Q: One glutamate stands out on this target, an acid on a helix with a tryptophan right beside it. The target is an AP2/ERF domain-containing protein from Catenulispora, and the binder is a nanobody. Residues are counted straight along each chain, not by an antibody scheme.
Target: MNVSSHPTIPGLCNGWGDGFFSTIRAMNLPEGRRWRTNAWRTRENTHDYLGDFTSRADAVAAVAEWAGGDL
Starting nanobody: QVQLQESGGGLVQAGGSLRLSCAASGSISSRYLMTWYRQAPGKQREWVATMLSSGIKSYASSVEGRFTLSRDNAKNTVYLQMNSLKPEDTAVYYCNLLNHYGSYWGQGTQVTVSS

In silico complex, binder last:
Amino acid sequence: MNVSSHPTIPGLCNGWGDGFFSTIRAMNLPEGRRWRTNAWRTRENTHDYLGDFTSRADAVAAVAEWAGGDL
Amino acid sequence: QVQLQESGGGLVQAGGSLRLSCAASGSISSRYLMTWYRQAPGKQREWVATMLSSGIKSYASSVEGRFTLSRDNAKNTVYLQMNSLKPEDTAVYYCNLLNHYGSYWGQGTQVTVSS
């Protein structure tokens, strides 16, 4: 899985690989900062909402677990 | 194939508590996300909380601090402890498992919170 911060949009990160992509966006919510995580399976044309995580590392881990992690 | 069975729903007074269970059976992979959703009549389905197979948890703003995820790995069961329940928590609660092979849904369990 490839992961990259967006070069100009603060708090936006993408994770992607074969047949999927995702967005991880920092959100300032009343309970604190969260990383809102969405993912798409491009062959199935489907979307999954993975959650709002308390760290970016946890959001990346969620995408990896959703995608199966190993190739 | 994965099968999910929710339980623990019911009628409760506002301020009360319920514990929902989502029991998974079948060919469960080592990597998955277990998610609770809810749907009230006339509303879109709403994400409530997610547990990663690693134990990482996340919660919707509307339930943060009131709802707690836990699990029993020996039973392949995830629990949603719902405290300080409000009438707006009234919904059918669904569990979902996401893994490499796909998405699996339970049948839902009704939670009704009376004022």
What does that glutamate offer a binder?

A: It is E65, and it offers both charge and a surface to lie against. In the starting model the binder's S53 hydrogen-bonds to it through backbone and side chain, S54 adds another hydrogen bond, and L33 and L52 pack against it. Nearby, the binder's R31 pairs with the target's D70, I56 and S58 rest on F53, and L98 lies against D48 and W66. Both the structures and the verdicts on binding are computed; nothing here is measured.

Q: Take I56 in CDR2, which sits against the target's F53 and D58. What does I56W do?

A: It brings a large predicted loss, so the working design keeps I56. The model no longer places the complex with confidence, so no new contacts can be read. Tryptophan is much bulkier than isoleucine, and probably too big for this spot.

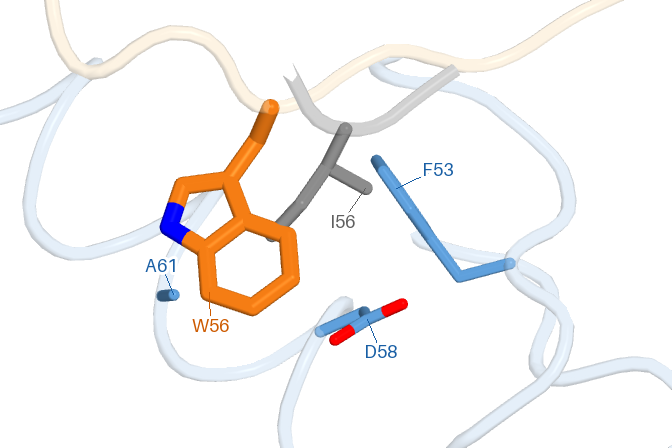
I56W, with the old side chain in gray, the new one in orange and the target's F53, D58 and A61 in blue. Each close-up shows one of several predicted models, with close polar atoms joined by dashes; only those that persist from model to model count as bonds in the text.

Q: Next is CDR3. N99 only grazes the target's R41 and W66. What about N99T?

A: The model sees practically no difference, and the working design stays as it is. T99 has no steady contact with the target. Since N99 has little hold to begin with, there is probably little to lose.

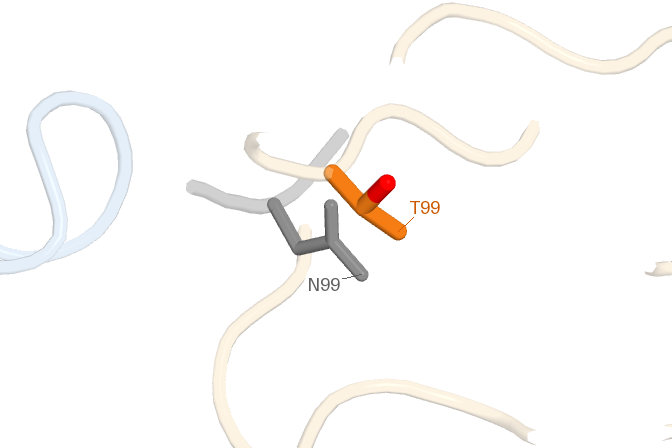
N99T, with no target residue close enough to be drawn.

Q: In CDR1, R31 forms a salt bridge with the target's D70. What follows from R31G?

A: The candidate is much less likely to bind, by the model, and R31 stays. The predicted complex is too uncertain to show what G31 touches. Glycine has no side chain, so the likely cost is the positive charge facing D70.

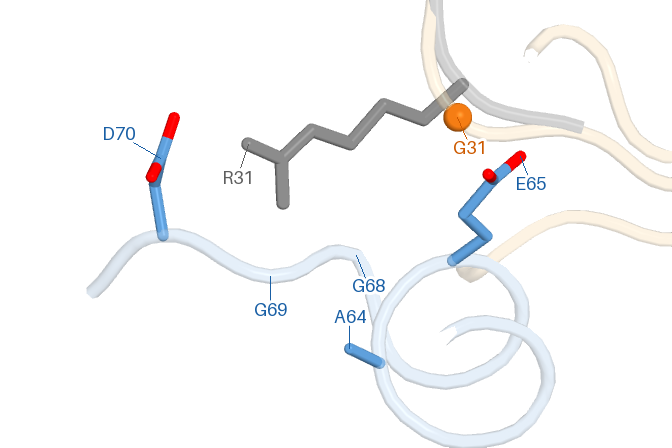
R31G laid onto the earlier design's pose, near the target's A64, E65, G68, G69 and D70.

Q: Back to I56, on F53 and D58. Suppose the change is I56T, to something smaller?

A: That is again a large predicted loss, and the change is dropped. No reliable placement comes out of the model. Threonine is smaller and more polar than isoleucine, so it probably covers the aromatic F53 less well.

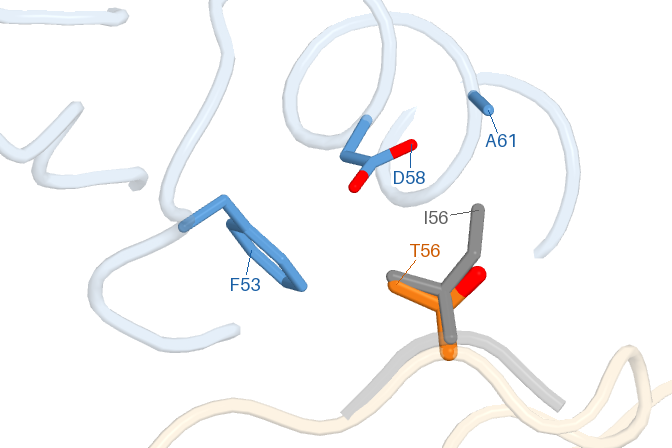
I56T beside the target's F53, D58 and A61.

Q: The next candidate joins three changes, I56G/S58I/N99T. I56 and S58 both pack on the target's F53, while N99 merely grazes R41 and W66. How does it fare?

A: Far worse, by the model's estimate, so none of the three is carried forward. The pose is not trustworthy enough to read contacts. N99T makes no real difference alone, which points suspicion at the CDR2 pair. Losing the isoleucine side chain may be enough, but I56G and S58I are not separated here.

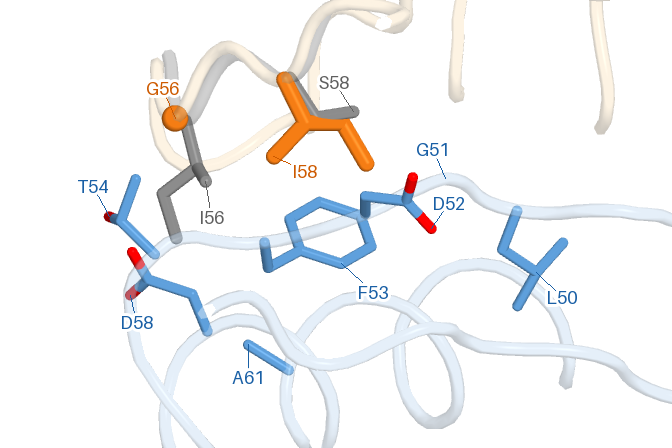
S58I and I56G laid onto the earlier design's pose, around the target's L50, G51, D52, F53, T54, D58 and A61.

Q: T50, also in CDR2, uses its side chain to hydrogen-bond to the backbone of the target's L50. What does T50A do?

A: It gives a large predicted loss, and T50 remains. The model finds no dependable arrangement of the two chains. Alanine has no hydroxyl, so it cannot make that hydrogen bond, which is the probable reason.

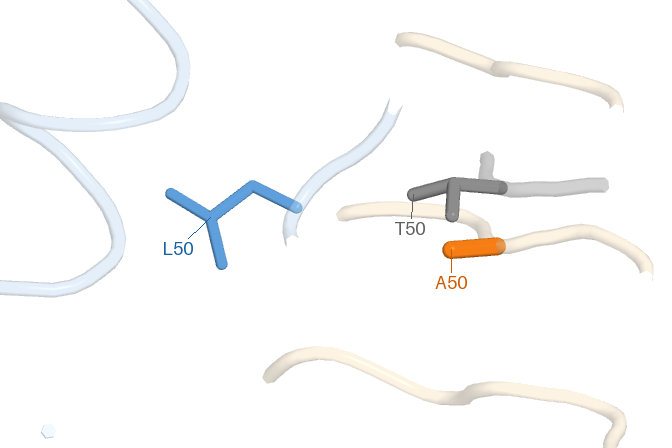
T50A beside the target's L50.

Q: Now S53, which holds E65 through both its backbone and its side chain. What about S53Y?

A: The prediction barely moves, and the working design keeps S53. Y53 still hydrogen-bonds to E65 through its backbone, but the side-chain bond is gone. L33 also stops packing on the target's L50, and E64 on E31. The surviving backbone bond may be why the larger side chain is tolerated.

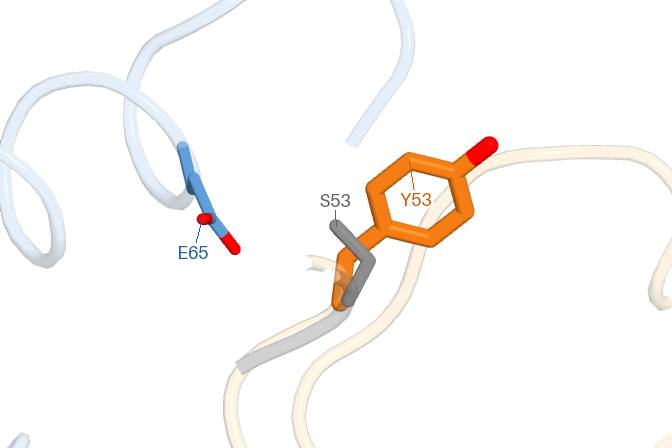
S53Y beside the target's E65.

Q: N99 again, with its light touch on R41 and W66. Does a greasy residue, N99I, change anything?

A: Not noticeably, by the model, so N99 stays. I99 just brushes R41, while the neighboring H100 picks up packing on the target's G69. As with threonine, the side chain here seems too loosely engaged to matter much in this design.

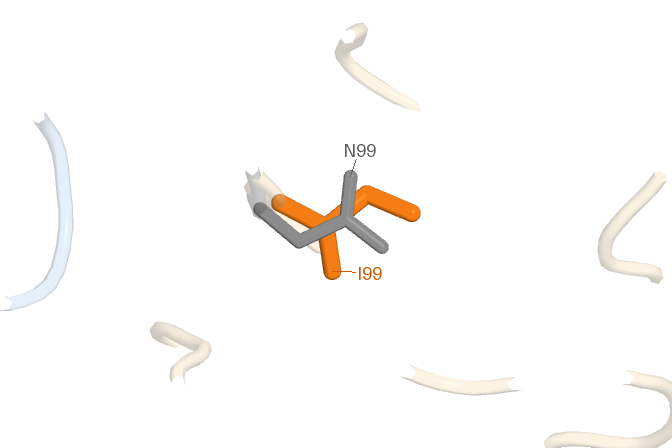
N99I, with no target residue close enough to be drawn.

Q: And R31, the partner of D70, as a tyrosine: R31Y?

A: This candidate is much less likely to bind, by the model, and it is set aside. No contacts can be read with confidence. Tyrosine is large but carries no positive charge, so it presumably cannot replace the salt bridge.

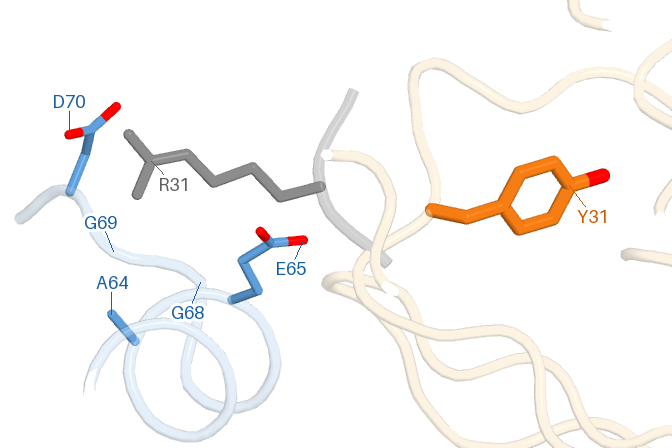
R31Y laid onto the earlier design's pose, near the target's A64, E65, G68, G69 and D70.

Q: Next comes R31T/L33K/L52I. R31 pairs with D70, L33 packs on the target's L50, E65 and W66, and L52 packs on F53, A61, A62 and E65. What is the verdict?

A: A steep predicted loss, and all three changes are left behind. The model commits to no pose. Replacing R31 is costly by itself in the glycine and tyrosine candidates, so losing its charge may explain much of this. What L33K and L52I contribute stays unknown.

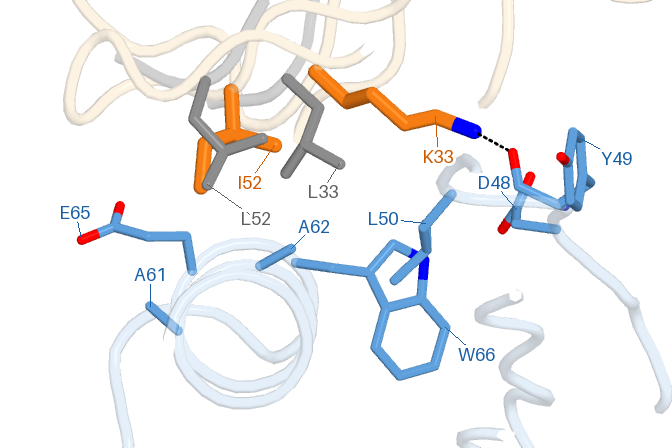
L52I and L33K, near the target's D48, Y49, L50, A61, A62, E65 and W66.

Q: What if the charge at 31 is kept, in R31K/I56T/L98V? The old residues touch D70 (R31), F53 and D58 (I56), and D48 and W66 (L98).

A: The outcome is still far worse in prediction, and the working design is unchanged. Again the contacts cannot be read. I56T fails when made alone, so it may be enough to sink this candidate. That leaves R31K and L98V without a fair test.

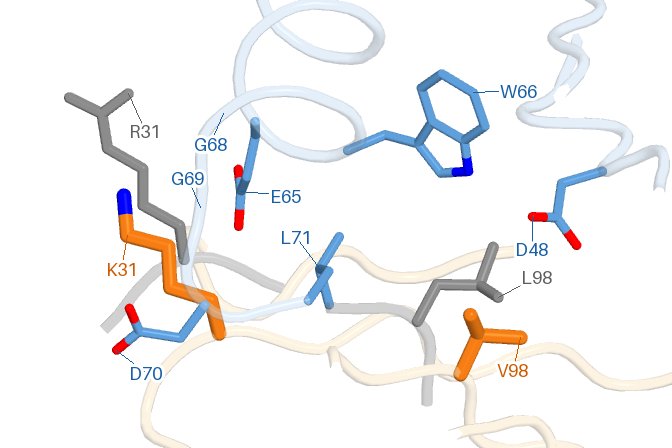
R31K and L98V, near the target's D48, E65, W66, G68, G69, D70 and L71.

Q: Another triple is R31Y/S53R/S58Y. R31 pairs with D70, S53 hydrogen-bonds to E65, and S58 packs on F53. Where does it land?

A: It lands well below the working design, a large predicted loss, and nothing is kept. The modelled complex is too uncertain to interpret. R31Y already fails by itself, probably for want of the positive charge, so S53R and S58Y cannot be judged from this candidate.

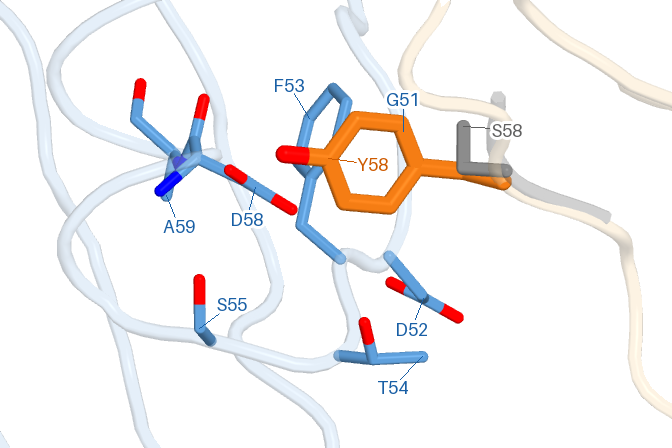
S58Y laid onto the earlier design's pose, around the target's G51, D52, F53, T54, S55, D58 and A59.

Q: L98 in CDR3 packs on the target's D48 and W66. What happens with L98T alone?

A: It is a large predicted gain, and L98T joins the working design. T98 hydrogen-bonds to both R41 and D48 and still packs on D48. Elsewhere, T50 now packs on L50, S58 hydrogen-bonds to the backbone of D52, and N99 packs on W66. S54 loses its bond to E65, and E64 its packing on E31. A hydroxyl probably suits this charged pair better than leucine's purely greasy side chain.

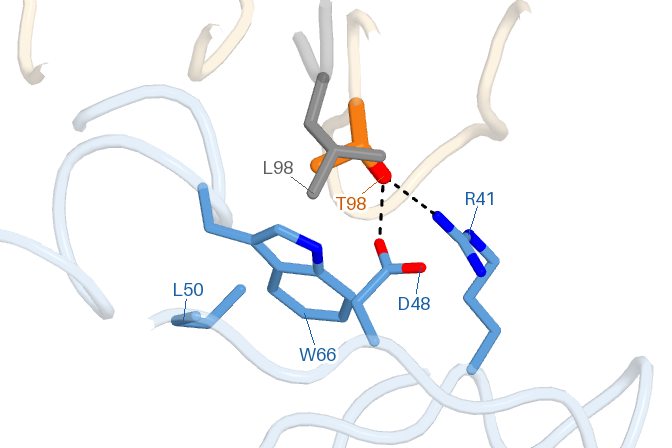
L98T among the target's R41, D48, L50 and W66.

Q: From that new working design, consider Y32F in CDR1. Y32 only skims E65. Does removing one hydroxyl matter?

A: It does in the model: a clear predicted gain, so Y32F is carried forward too. F32 itself makes only slight contact with E65 and D70. The new contacts are in CDR3, where the side chains of N99 and H100 hydrogen-bond to the backbones of D70 and G69, and Y101 packs on G69. Why this change should bring them about is not clear from the contacts.

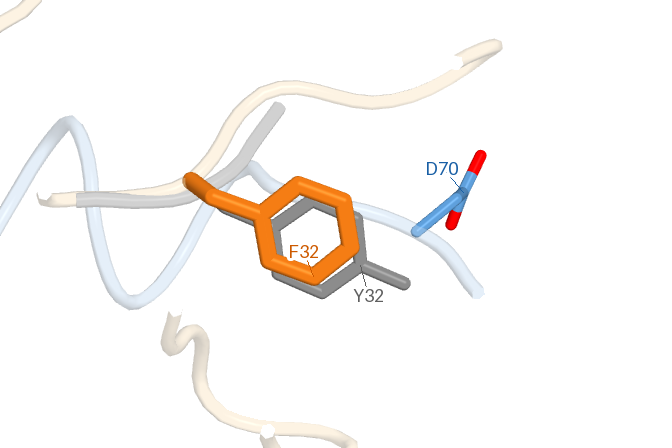
Y32F beside the target's D70.

Q: G102, late in CDR3, lightly touches the target's R41 and L71. What does G102A do?

A: Nothing much, by the model, and G102 stays for now. A102 still brushes R41. Y37 gains packing on Y49 and H100 on F20, but H100 loses its hydrogen bond to the backbone of G69. That exchange may be why the prediction holds level.

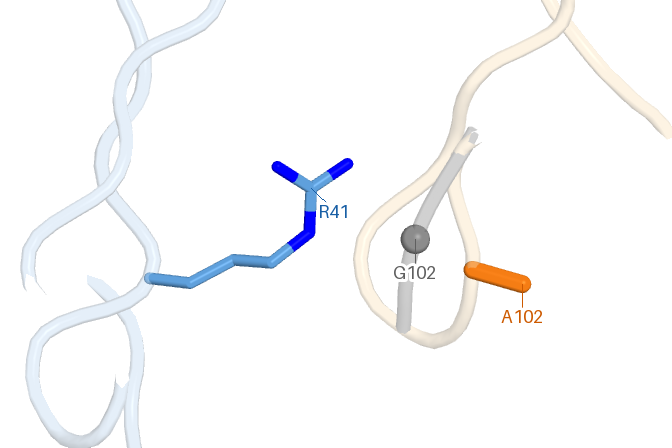
G102A beside the target's R41.

Q: Now the same change in company, T35V/Y101R/G102A. T35 grazes the target's Y49, Y101 packs on G69, D70 and L71, and G102 skims R41 and L71. Better or worse?

A: Better: a clear predicted gain, and all three enter the working design. V35 still just grazes Y49, while R101 and A102 only brush R41. Y37 packs on Y49 and H100 on F20, as with G102A alone, while N99 and H100 lose their hydrogen bonds to the backbones of D70 and G69. G102A alone is neutral, so T35V, Y101R or the combination must matter, but these contacts don't show how.

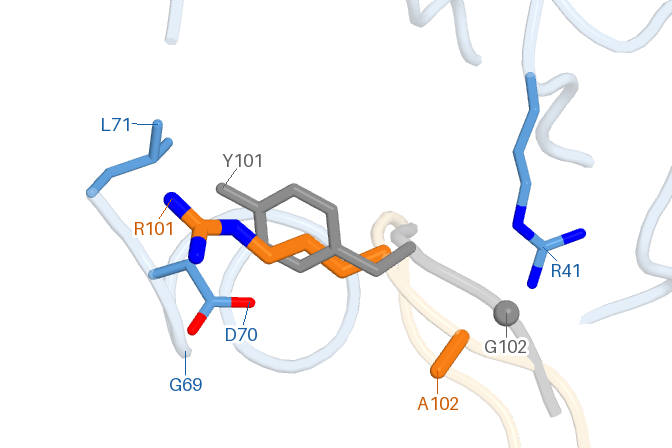
Y101R and G102A, near the target's R41, G69, D70 and L71.

Q: So which design finishes on top?

A: This last working design, carrying Y32F/T35V/L98T/Y101R/G102A, with a large predicted gain over the start.
Final nanobody: QVQLQESGGGLVQAGGSLRLSCAASGSISSRFLMVWYRQAPGKQREWVATMLSSGIKSYASSVEGRFTLSRDNAKNTVYLQMNSLKPEDTAVYYCNLTNHRASYWGQGTQVTVSS

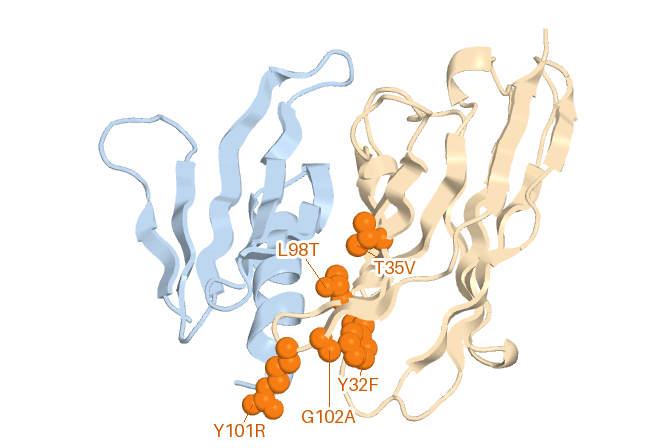
The whole final complex, target in pale blue and binder in pale orange, with the side chains that differ from the start as orange spheres.

Q: What, then, does this target want from a binder?

A: The predictions favor a greasy CDR2 core with polar residues placed around it. Position 56 wants a mid-sized greasy side chain against F53 and D58: tryptophan and threonine each fail there alone. Position 50 wants a hydroxyl for the backbone of L50, and alanine is to be avoided. L33 and L52 cover the greasy surface around E65 and W66, though their replacements are tried only in company. S53 meets E65, and tyrosine is tolerated there, at least in the starting design.

At position 98, threonine is favored over leucine, because it can bond with R41 and D48. Position 31 favors arginine over glycine or tyrosine, with lysine unresolved. One doubt remains: the salt bridge to D70 is not among the final model's clear contacts, so that advice rests on the starting design. Position 99 looks forgiving there too, but in the final model N99 packs on W66 and its backbone bonds to R41, so that freedom may not last. Phenylalanine at 32 is favored for reasons the contacts leave open, and the gain from T35V/Y101R/G102A is best credited to the set.